# Mutating a minibinder against a YlxR domain-containing protein

The target was a YlxR domain-containing protein from Actinomycetes.

Target sequence: MTTIRDDHAPHSVERERTCIATRTKLPEGRLLRMVARRDGDATRVVPDPRRRMSGRGAWITPTLDAWAVADKRRAFGRALKVSANADANPVREYLETLEAQTDAARLGSGDREPTNGKT

Starting binder sequence: DDELREFFEEYVEEFKELAEERGDEEQLRFAENMKEEFESKEGEEREKVYDRFVEVIDEYEDRIEEEESQ

Computed backbone of the complex, before any changes:
């Protein structure tokens, strides 16, 4: 019974966030949330796709192209208020996993076929 | 506090290097003014200075990329 009353503000209920790569505002559902985590003297930027991790968040379009733009501009550390040397590879690895899953789904019932074994 | 100062100084140095490469004296002066403002503030006010400076960095890089894309 604790549902929201989405019939009062149906199209403006979802918060918009600025993508750190494209600097465009998009609904949260179209972006990947990220948070910083300290490991000793190092800081890592980790993906938070379920948006349940505590702390300051930053948001990015969930594509490798957007990651590369943000990495080139060193935008991860600035947005999260951590060192410019923060390691964003965990986010890149997550995005690579998403692309691999999407490619497998597009290729039908999987990639069990030995299509690339005949070179 | 001390960590925010460390990060702020990292980003100020990066911004100044970029502005120096372009001969942008106005942005160099702006960076020094923001650095002084940051040092004169405490707590939440320092974080607001940081946030304003990040916006300036982002806008400056956007302008550079726009120039390079022609």
């Amino acid at each position: 019974m604790t549902t929201i009353r989405d019939d009062h503000a149906p199209h403006s209920v979802e918060r918009e966030r600025t993508c750190i790569a494209t600097r465009t505002k998009l609904p949260e559902g179209r972006l990947l949330r990220m948070v910083a985590r300290r490991d000793g003297d190092a800081t890592r930027v980790v993906p938070d796709p379920r948006r349940r991790m505590s702390g300051r968040g930053a948001w990015i379009t969930p594509t490798l192209d957007a990651w590369a733009v943000a990495d080139k501009r060193r935008a991860f550390g600035r947005a999260l208020k951590v060192s410019a040397n923060a390691d964003a590879n965990p986010v890149r690895e997550y995005l690579e996993t998403l692309e691999a899953q999407t490619d497998a789904a597009r290729l039908g019932s999987g990639d069990r076929e030995p299509t690339n074994g005949k070179t | 506090d001390d960590e925010l100062r460390e990060f702020f100084e990292e980003y100020v140095e990066e911004f100044k290097e970029l502005a120096e490469e372009r001969g942008d004296e106005e942005q160099l002066r702006f960076a020094e003014n923001m650095k002084e403002e940051f040092e004169s503030k405490e707590g939440e006010e320092r974080e607001k200075v940081y946030d304003r400076f990040v916006e300036v960095i982002d806008e400056y890089e956007d302008r550079i990329e726009e120039e390079e894309s022609q």

All structures and binding outcomes here are computed predictions, not measurements.

## 1. V54S

Replacing Val54 in the binder's third helix with serine was predicted to strengthen binding greatly. Valine had only rested against the target's Arg78, whereas serine kept that contact and added a hydrogen bond. Elsewhere, binder Glu10 settled against target Ser83, while salt bridges from binder Asp58 to target Arg23 and from binder Glu61 to target Arg78 were lost. A side chain both small and polar probably suited the space beside the arginine. This mutant became the working design.

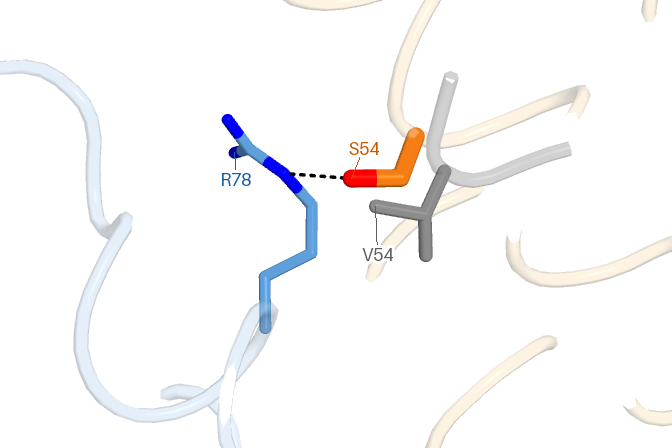
V54S, with the old side chain in gray, the new one in orange and the target's Arg78 in blue. Only one of the repeated predictions is pictured each time, with dashes for its possible hydrogen bonds; only those that persist from model to model count as bonds in the text.

## 2. D62Q

The D62Q mutant, altered farther along helix 3, ranked worse than the working design. Asp62 had formed salt bridges with the target's Arg23 and Arg73, which the neutral glutamine only grazed. Binder Glu10 also stopped packing against target Ser83. The likely cost was the removal of a negative charge from between positive side chains.

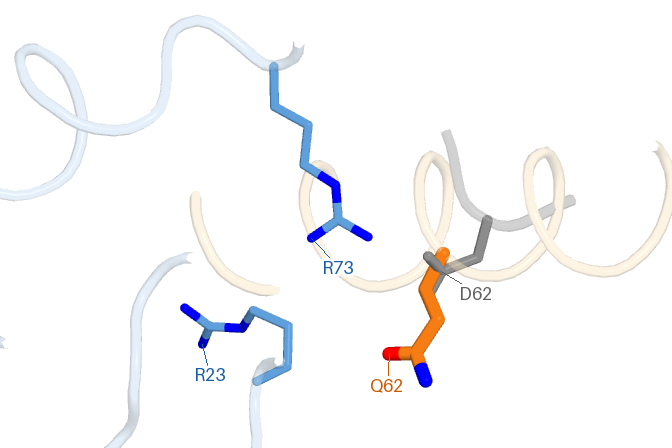
D62Q beside the target's Arg23 and Arg73.

## 3. Y11S

Predicted affinity was far lower with Y11S, in the binder's first helix. Tyr11 had lain against the target's Gly77, Arg78 and Ala84 and hydrogen-bonded to the backbone of Arg78, Val82, Ser83 and Ala84. Serine, apparently too short to span this site, hardly reached Arg78. Binder Glu10 also lost its hold on target Ser83, and binder Glu47 its packing against target Lys81.

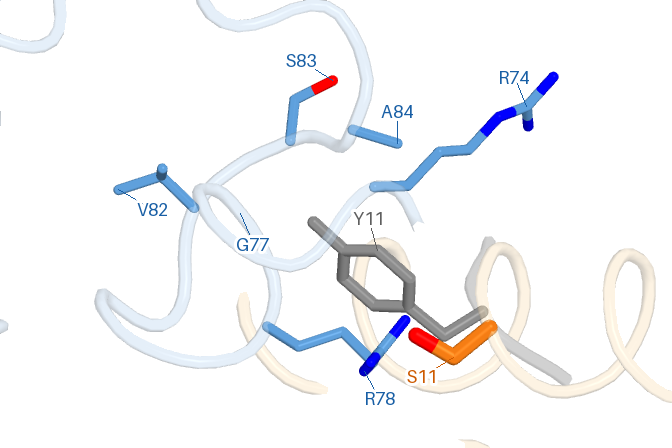
Y11S with target residues Gly77, Arg78 and Val82 to Ala84.

## 4. S54Q

Lengthening the binder's Ser54 to glutamine was computed to be strongly unfavorable. The contacts did not explain this: glutamine, like serine, touched and hydrogen-bonded to target Arg78, and binder Glu61 even gained a salt bridge with target Arg73. The longer, more flexible side chain may have been harder to accommodate. Serine was retained.

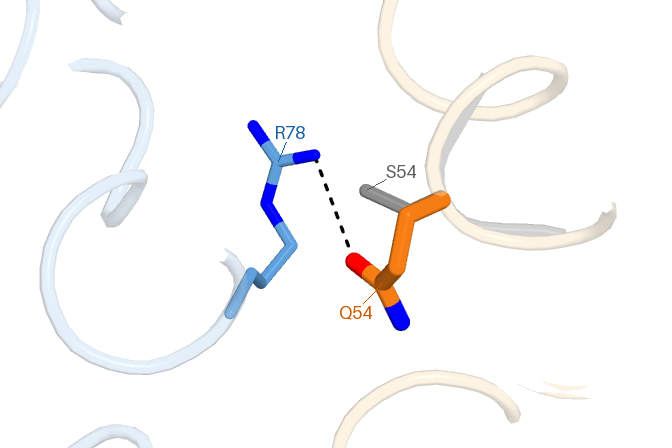
S54Q next to Arg78 of the target.

## 5. Y11V

With valine in place of the binder's Tyr11, the mutant ranked far worse. Valine still leaned on target Arg78, but the contacts with Gly77 and Ala84 disappeared, along with the tyrosine's hydrogen bonds to the target backbone. Hydrophobic character alone seemed a poor substitute for a long ring tipped with a hydroxyl.

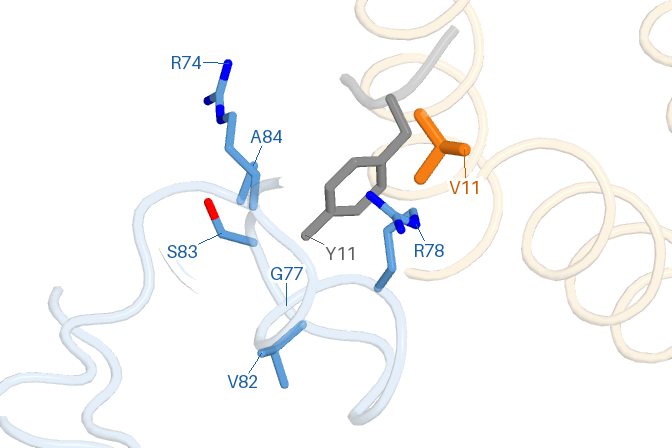
Y11V shown with the target's Gly77, Arg78 and Ala84.

## 6. Y50E

Y50E, in helix 3, was predicted to weaken binding sharply. Tyr50 had hydrogen-bonded to the backbone of target Arg78 and nestled against Arg78 and Lys81. The mutant could not be modelled in a reliable bound arrangement, so no new contacts could be assigned. Loss of the ring and its hydroxyl was a plausible cause, though an uncertain one.

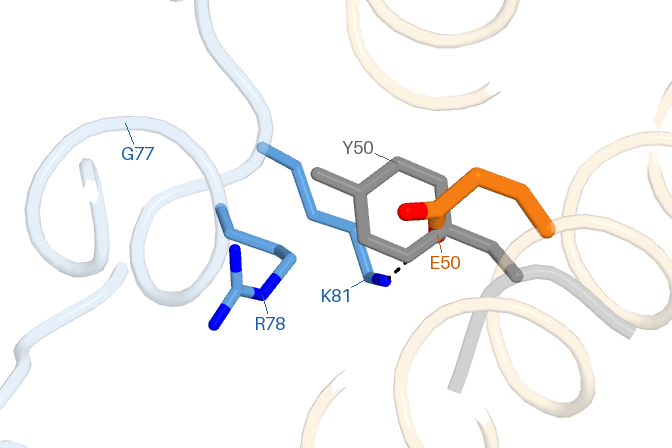
Y50E near the target's Gly77, Arg78 and Lys81.

## 7. F7M

Exchanging Phe7 in binder helix 1 for methionine was computed to be unfavorable. The phenyl ring had covered Lys81, Val82 and Ser83 in a target loop. Methionine reached Val82 and Ser83 but not Lys81, and binder Tyr11 lost its hydrogen bond to the Ser83 backbone. Contact with the lysine, whose long hydrocarbon stem can support nonpolar side chains, may have been what mattered.

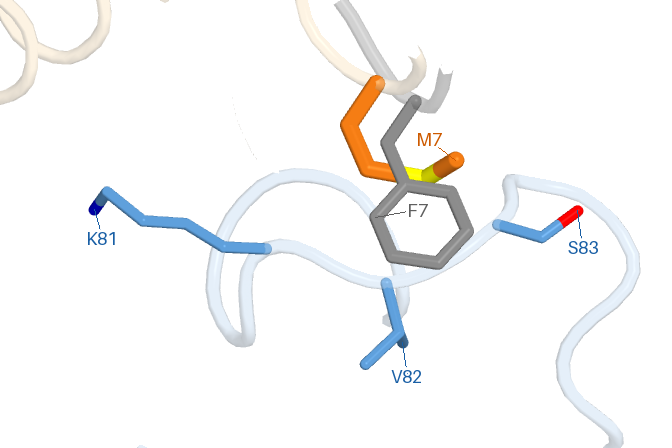
F7M alongside target residues Lys81, Val82 and Ser83.

## 8. Y50D

Aspartate at binder position 50 gave a much lower predicted affinity than tyrosine. It formed a salt bridge with target Lys81, and binder Glu61 gained another with target Arg73. However, the tyrosine's packing and its hydrogen bond to the target's Arg78 backbone were gone. Even on this positively charged surface, charge pairing apparently could not replace the aromatic residue's fit.

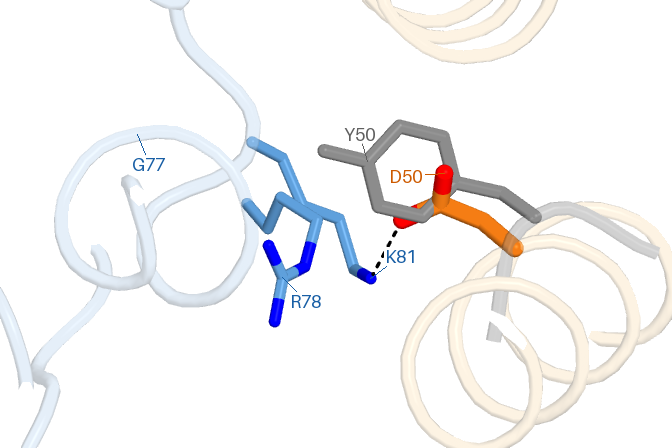
Y50D with Gly77, Arg78 and Lys81 of the target.

## 9. Y11N

The Y11N mutant ranked far worse than the working design. Although asparagine can donate and accept hydrogen bonds, it reproduced none of those between Tyr11 and the target backbone, and merely lay against target Arg78. Its amide probably fell short of the loop. A new salt bridge between binder Glu47 and target Lys81 did not make up the difference.

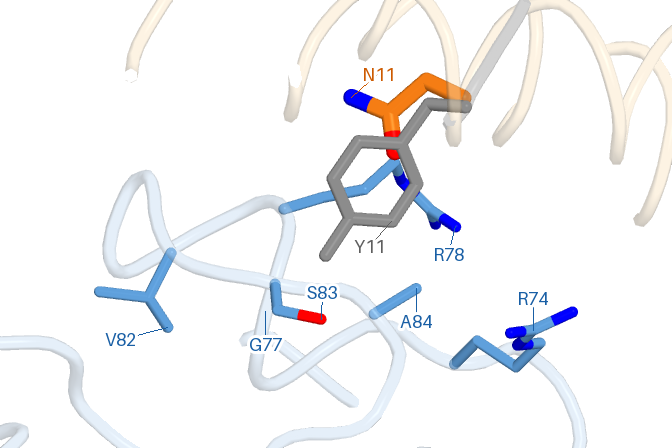
Y11N beside the target's Arg78, Val82, Ser83 and Ala84.

## 10. S54W

Placing tryptophan at binder position 54 was computed to be highly unfavorable. Serine had fitted against target Arg78 and hydrogen-bonded to it, but the mutant yielded no dependable binding geometry for comparison. Taken with the glutamine result, this suggested that the position had little room for a large side chain.

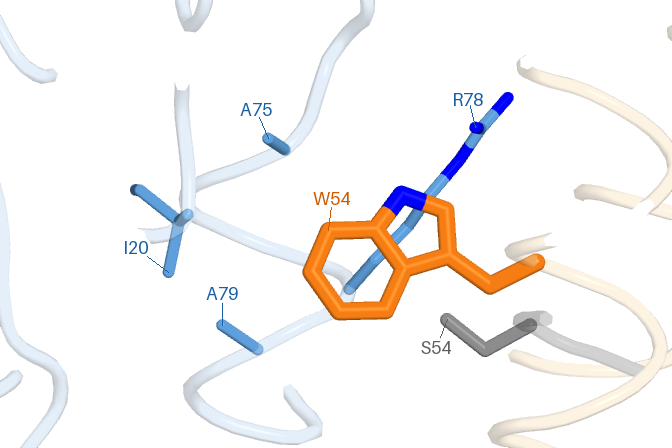
S54W among target residues Ile20, Ala75, Arg78 and Ala79.

## 11. D58W

D58W, one turn farther along helix 3, was predicted to weaken binding substantially. Asp58 had touched target Arg23 and formed a salt bridge with Arg78. Tryptophan gave up that bridge and spread across the target's Arg23, Arg73 and Ala75. The wider contact did not help, perhaps because a bulky, uncharged ring sat poorly among the arginines.

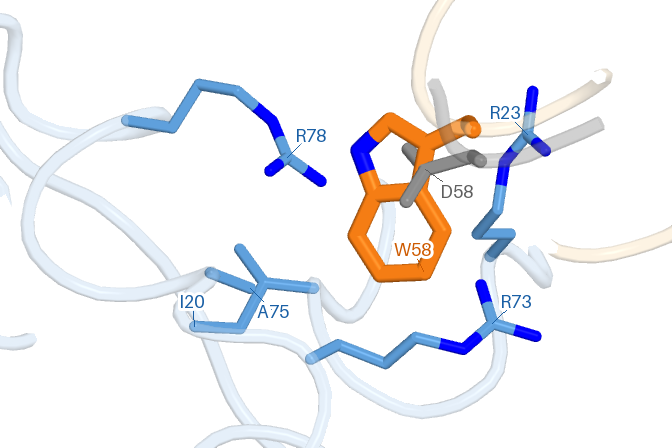
D58W with the target's Arg23, Arg73, Ala75 and Arg78.

## 12. Y11A

Trimming the binder's Tyr11 to alanine left predicted affinity far lower. The methyl group kept no lasting contact with the target. Binder Tyr50 also lost its hydrogen bond to the backbone of target Arg78, although binder Glu61 gained a salt bridge with target Arg73. Tyr11 may therefore have steadied neighboring interactions as well as making its own.

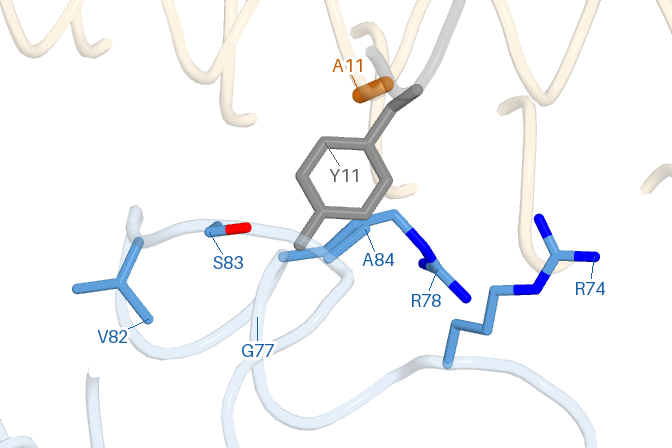
Y11A near target residues Gly77, Arg78 and Val82 to Ala84.

## 13. D62V

Changing the binder's Asp62 to valine produced a mutant that ranked far worse. The salt bridges with target Arg23 and Arg73 gave way to simple packing against Arg23. As with glutamine, the missing charge was the probable cause, and the larger penalty may have reflected placing a wholly nonpolar group beside charged partners.

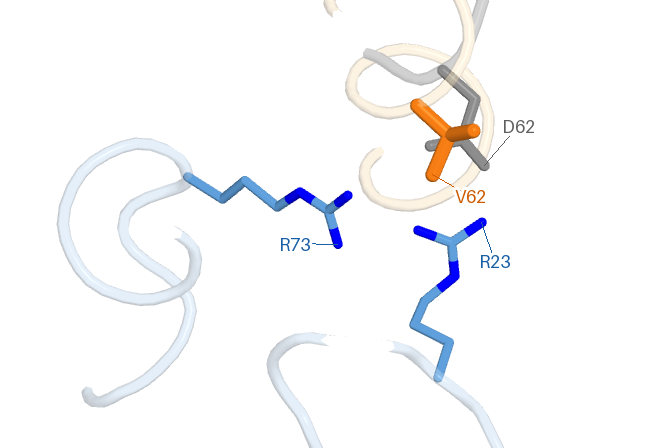
D62V shown with Arg23 and Arg73 of the target.

## 14. D58M

The helix 3 mutation D58M was computed to be very unfavorable. Methionine preserved the aspartate's contact with target Arg23 but could not form its salt bridge with Arg78. In helix 1, binder Glu10 lost both its packing and its hydrogen bond with target Ser83. Like tryptophan, methionine added bulk while removing charge, so the two effects could not be separated.

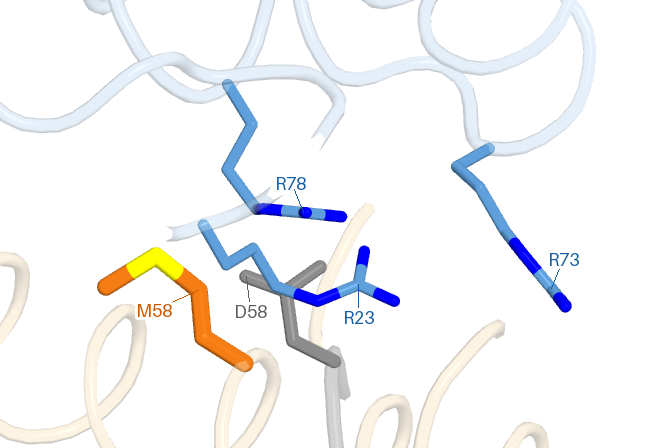
D58M amid the target's Arg23, Arg73 and Arg78.

## 15. E14Y

Predicted affinity was higher with E14Y, in helix 1. Glu14 had lain against target Arg74 and formed a salt bridge with it. Tyrosine instead packed along both Arg73 and Arg74 and hydrogen-bonded to the backbone of target Lys72. A backbone hydrogen bond also appeared between binder Ser54 and target Arg78. The broad ring and its hydroxyl seemed to outweigh the lost charge pair. The working design now carried V54S/E14Y.

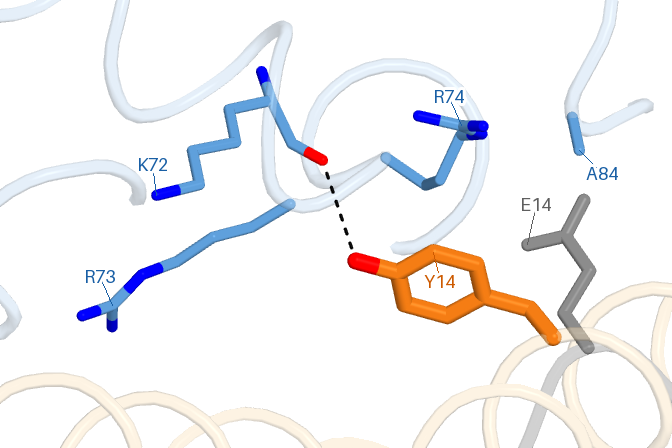
E14Y alongside the target's Lys72, Arg73 and Arg74.

## 16. F7L

Leucine in place of the binder's Phe7 ranked about level with the new working design. It maintained contact with target Lys81 and Val82 but not Ser83. Binder Glu47 gained a salt bridge with Lys81, while binder Tyr11 lost hydrogen bonds to the target backbone at Gly77 and Ser83, and binder Ser54 no longer packed against target Arg78. Unlike methionine, leucine still reached Lys81, which may explain why it was tolerated, though the two were tried in different working designs. Phe7 was kept.

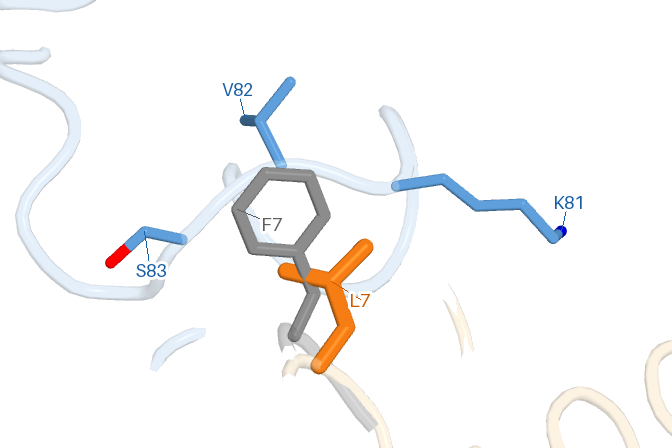
F7L next to Lys81, Val82 and Ser83 of the target.

## 17. D58A

Shortening the binder's Asp58 to alanine left predicted affinity essentially unchanged. Alanine still touched target Arg23, but the salt bridge with target Arg78 was lost, as was the backbone hydrogen bond between binder Ser54 and that arginine. Meanwhile, the binder's Glu47, Glu55 and Glu61 gained salt bridges with the target's Lys81, Arg23 and Arg78, respectively. A small residue perhaps let nearby acids compensate in a way that tryptophan and methionine had not. The mutation was not carried forward.

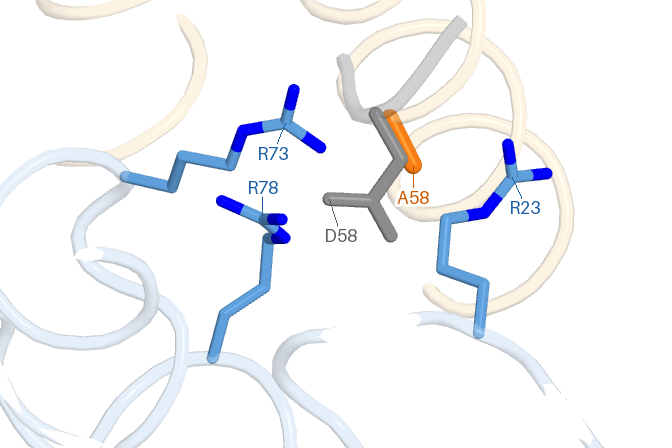
D58A with target residues Arg23, Arg73 and Arg78.

## The final design and what the target wants

The best design overall was V54S/E14Y, which ranked far better than the starting binder and had a confidently predicted interface.

Final binder sequence: DDELREFFEEYVEYFKELAEERGDEEQLRFAENMKEEFESKEGEEREKVYDRFSEVIDEYEDRIEEEESQ

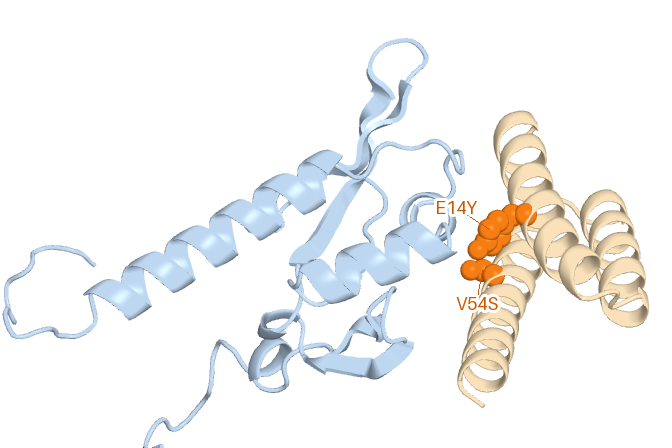
The whole final complex, with the target in pale blue, the binder in pale orange and the mutated side chains Tyr14 and Ser54 as orange spheres.

The predictions favored tyrosines that lay against the target's basic side chains while hydrogen-bonding to its backbone. Binder Tyr11 engaged the stretch from Gly77 to Ala84, and binder Tyr50 met Arg78 and Lys81. Every replacement tried for either ranked far worse. Tyr14 followed the same pattern at the target's Lys72 to Arg74. At binder position 7, the preference was for a nonpolar side chain reaching target Lys81, with phenylalanine and leucine about equal.

Along helix 3, the models favored a small polar serine at position 54, facing target Arg78, and a compact aspartate or alanine at position 58. Position 62 did best with a negative charge for the target's Arg23 and Arg73. The binder's Glu3, Glu47, Asp51 and Glu65 supplied further salt bridges, although no mutation tested their importance.

By these predictions, a binder should avoid shrinking Tyr11, trading Tyr50 for an acid, neutralizing Asp62, or placing long or bulky side chains at positions 54 and 58.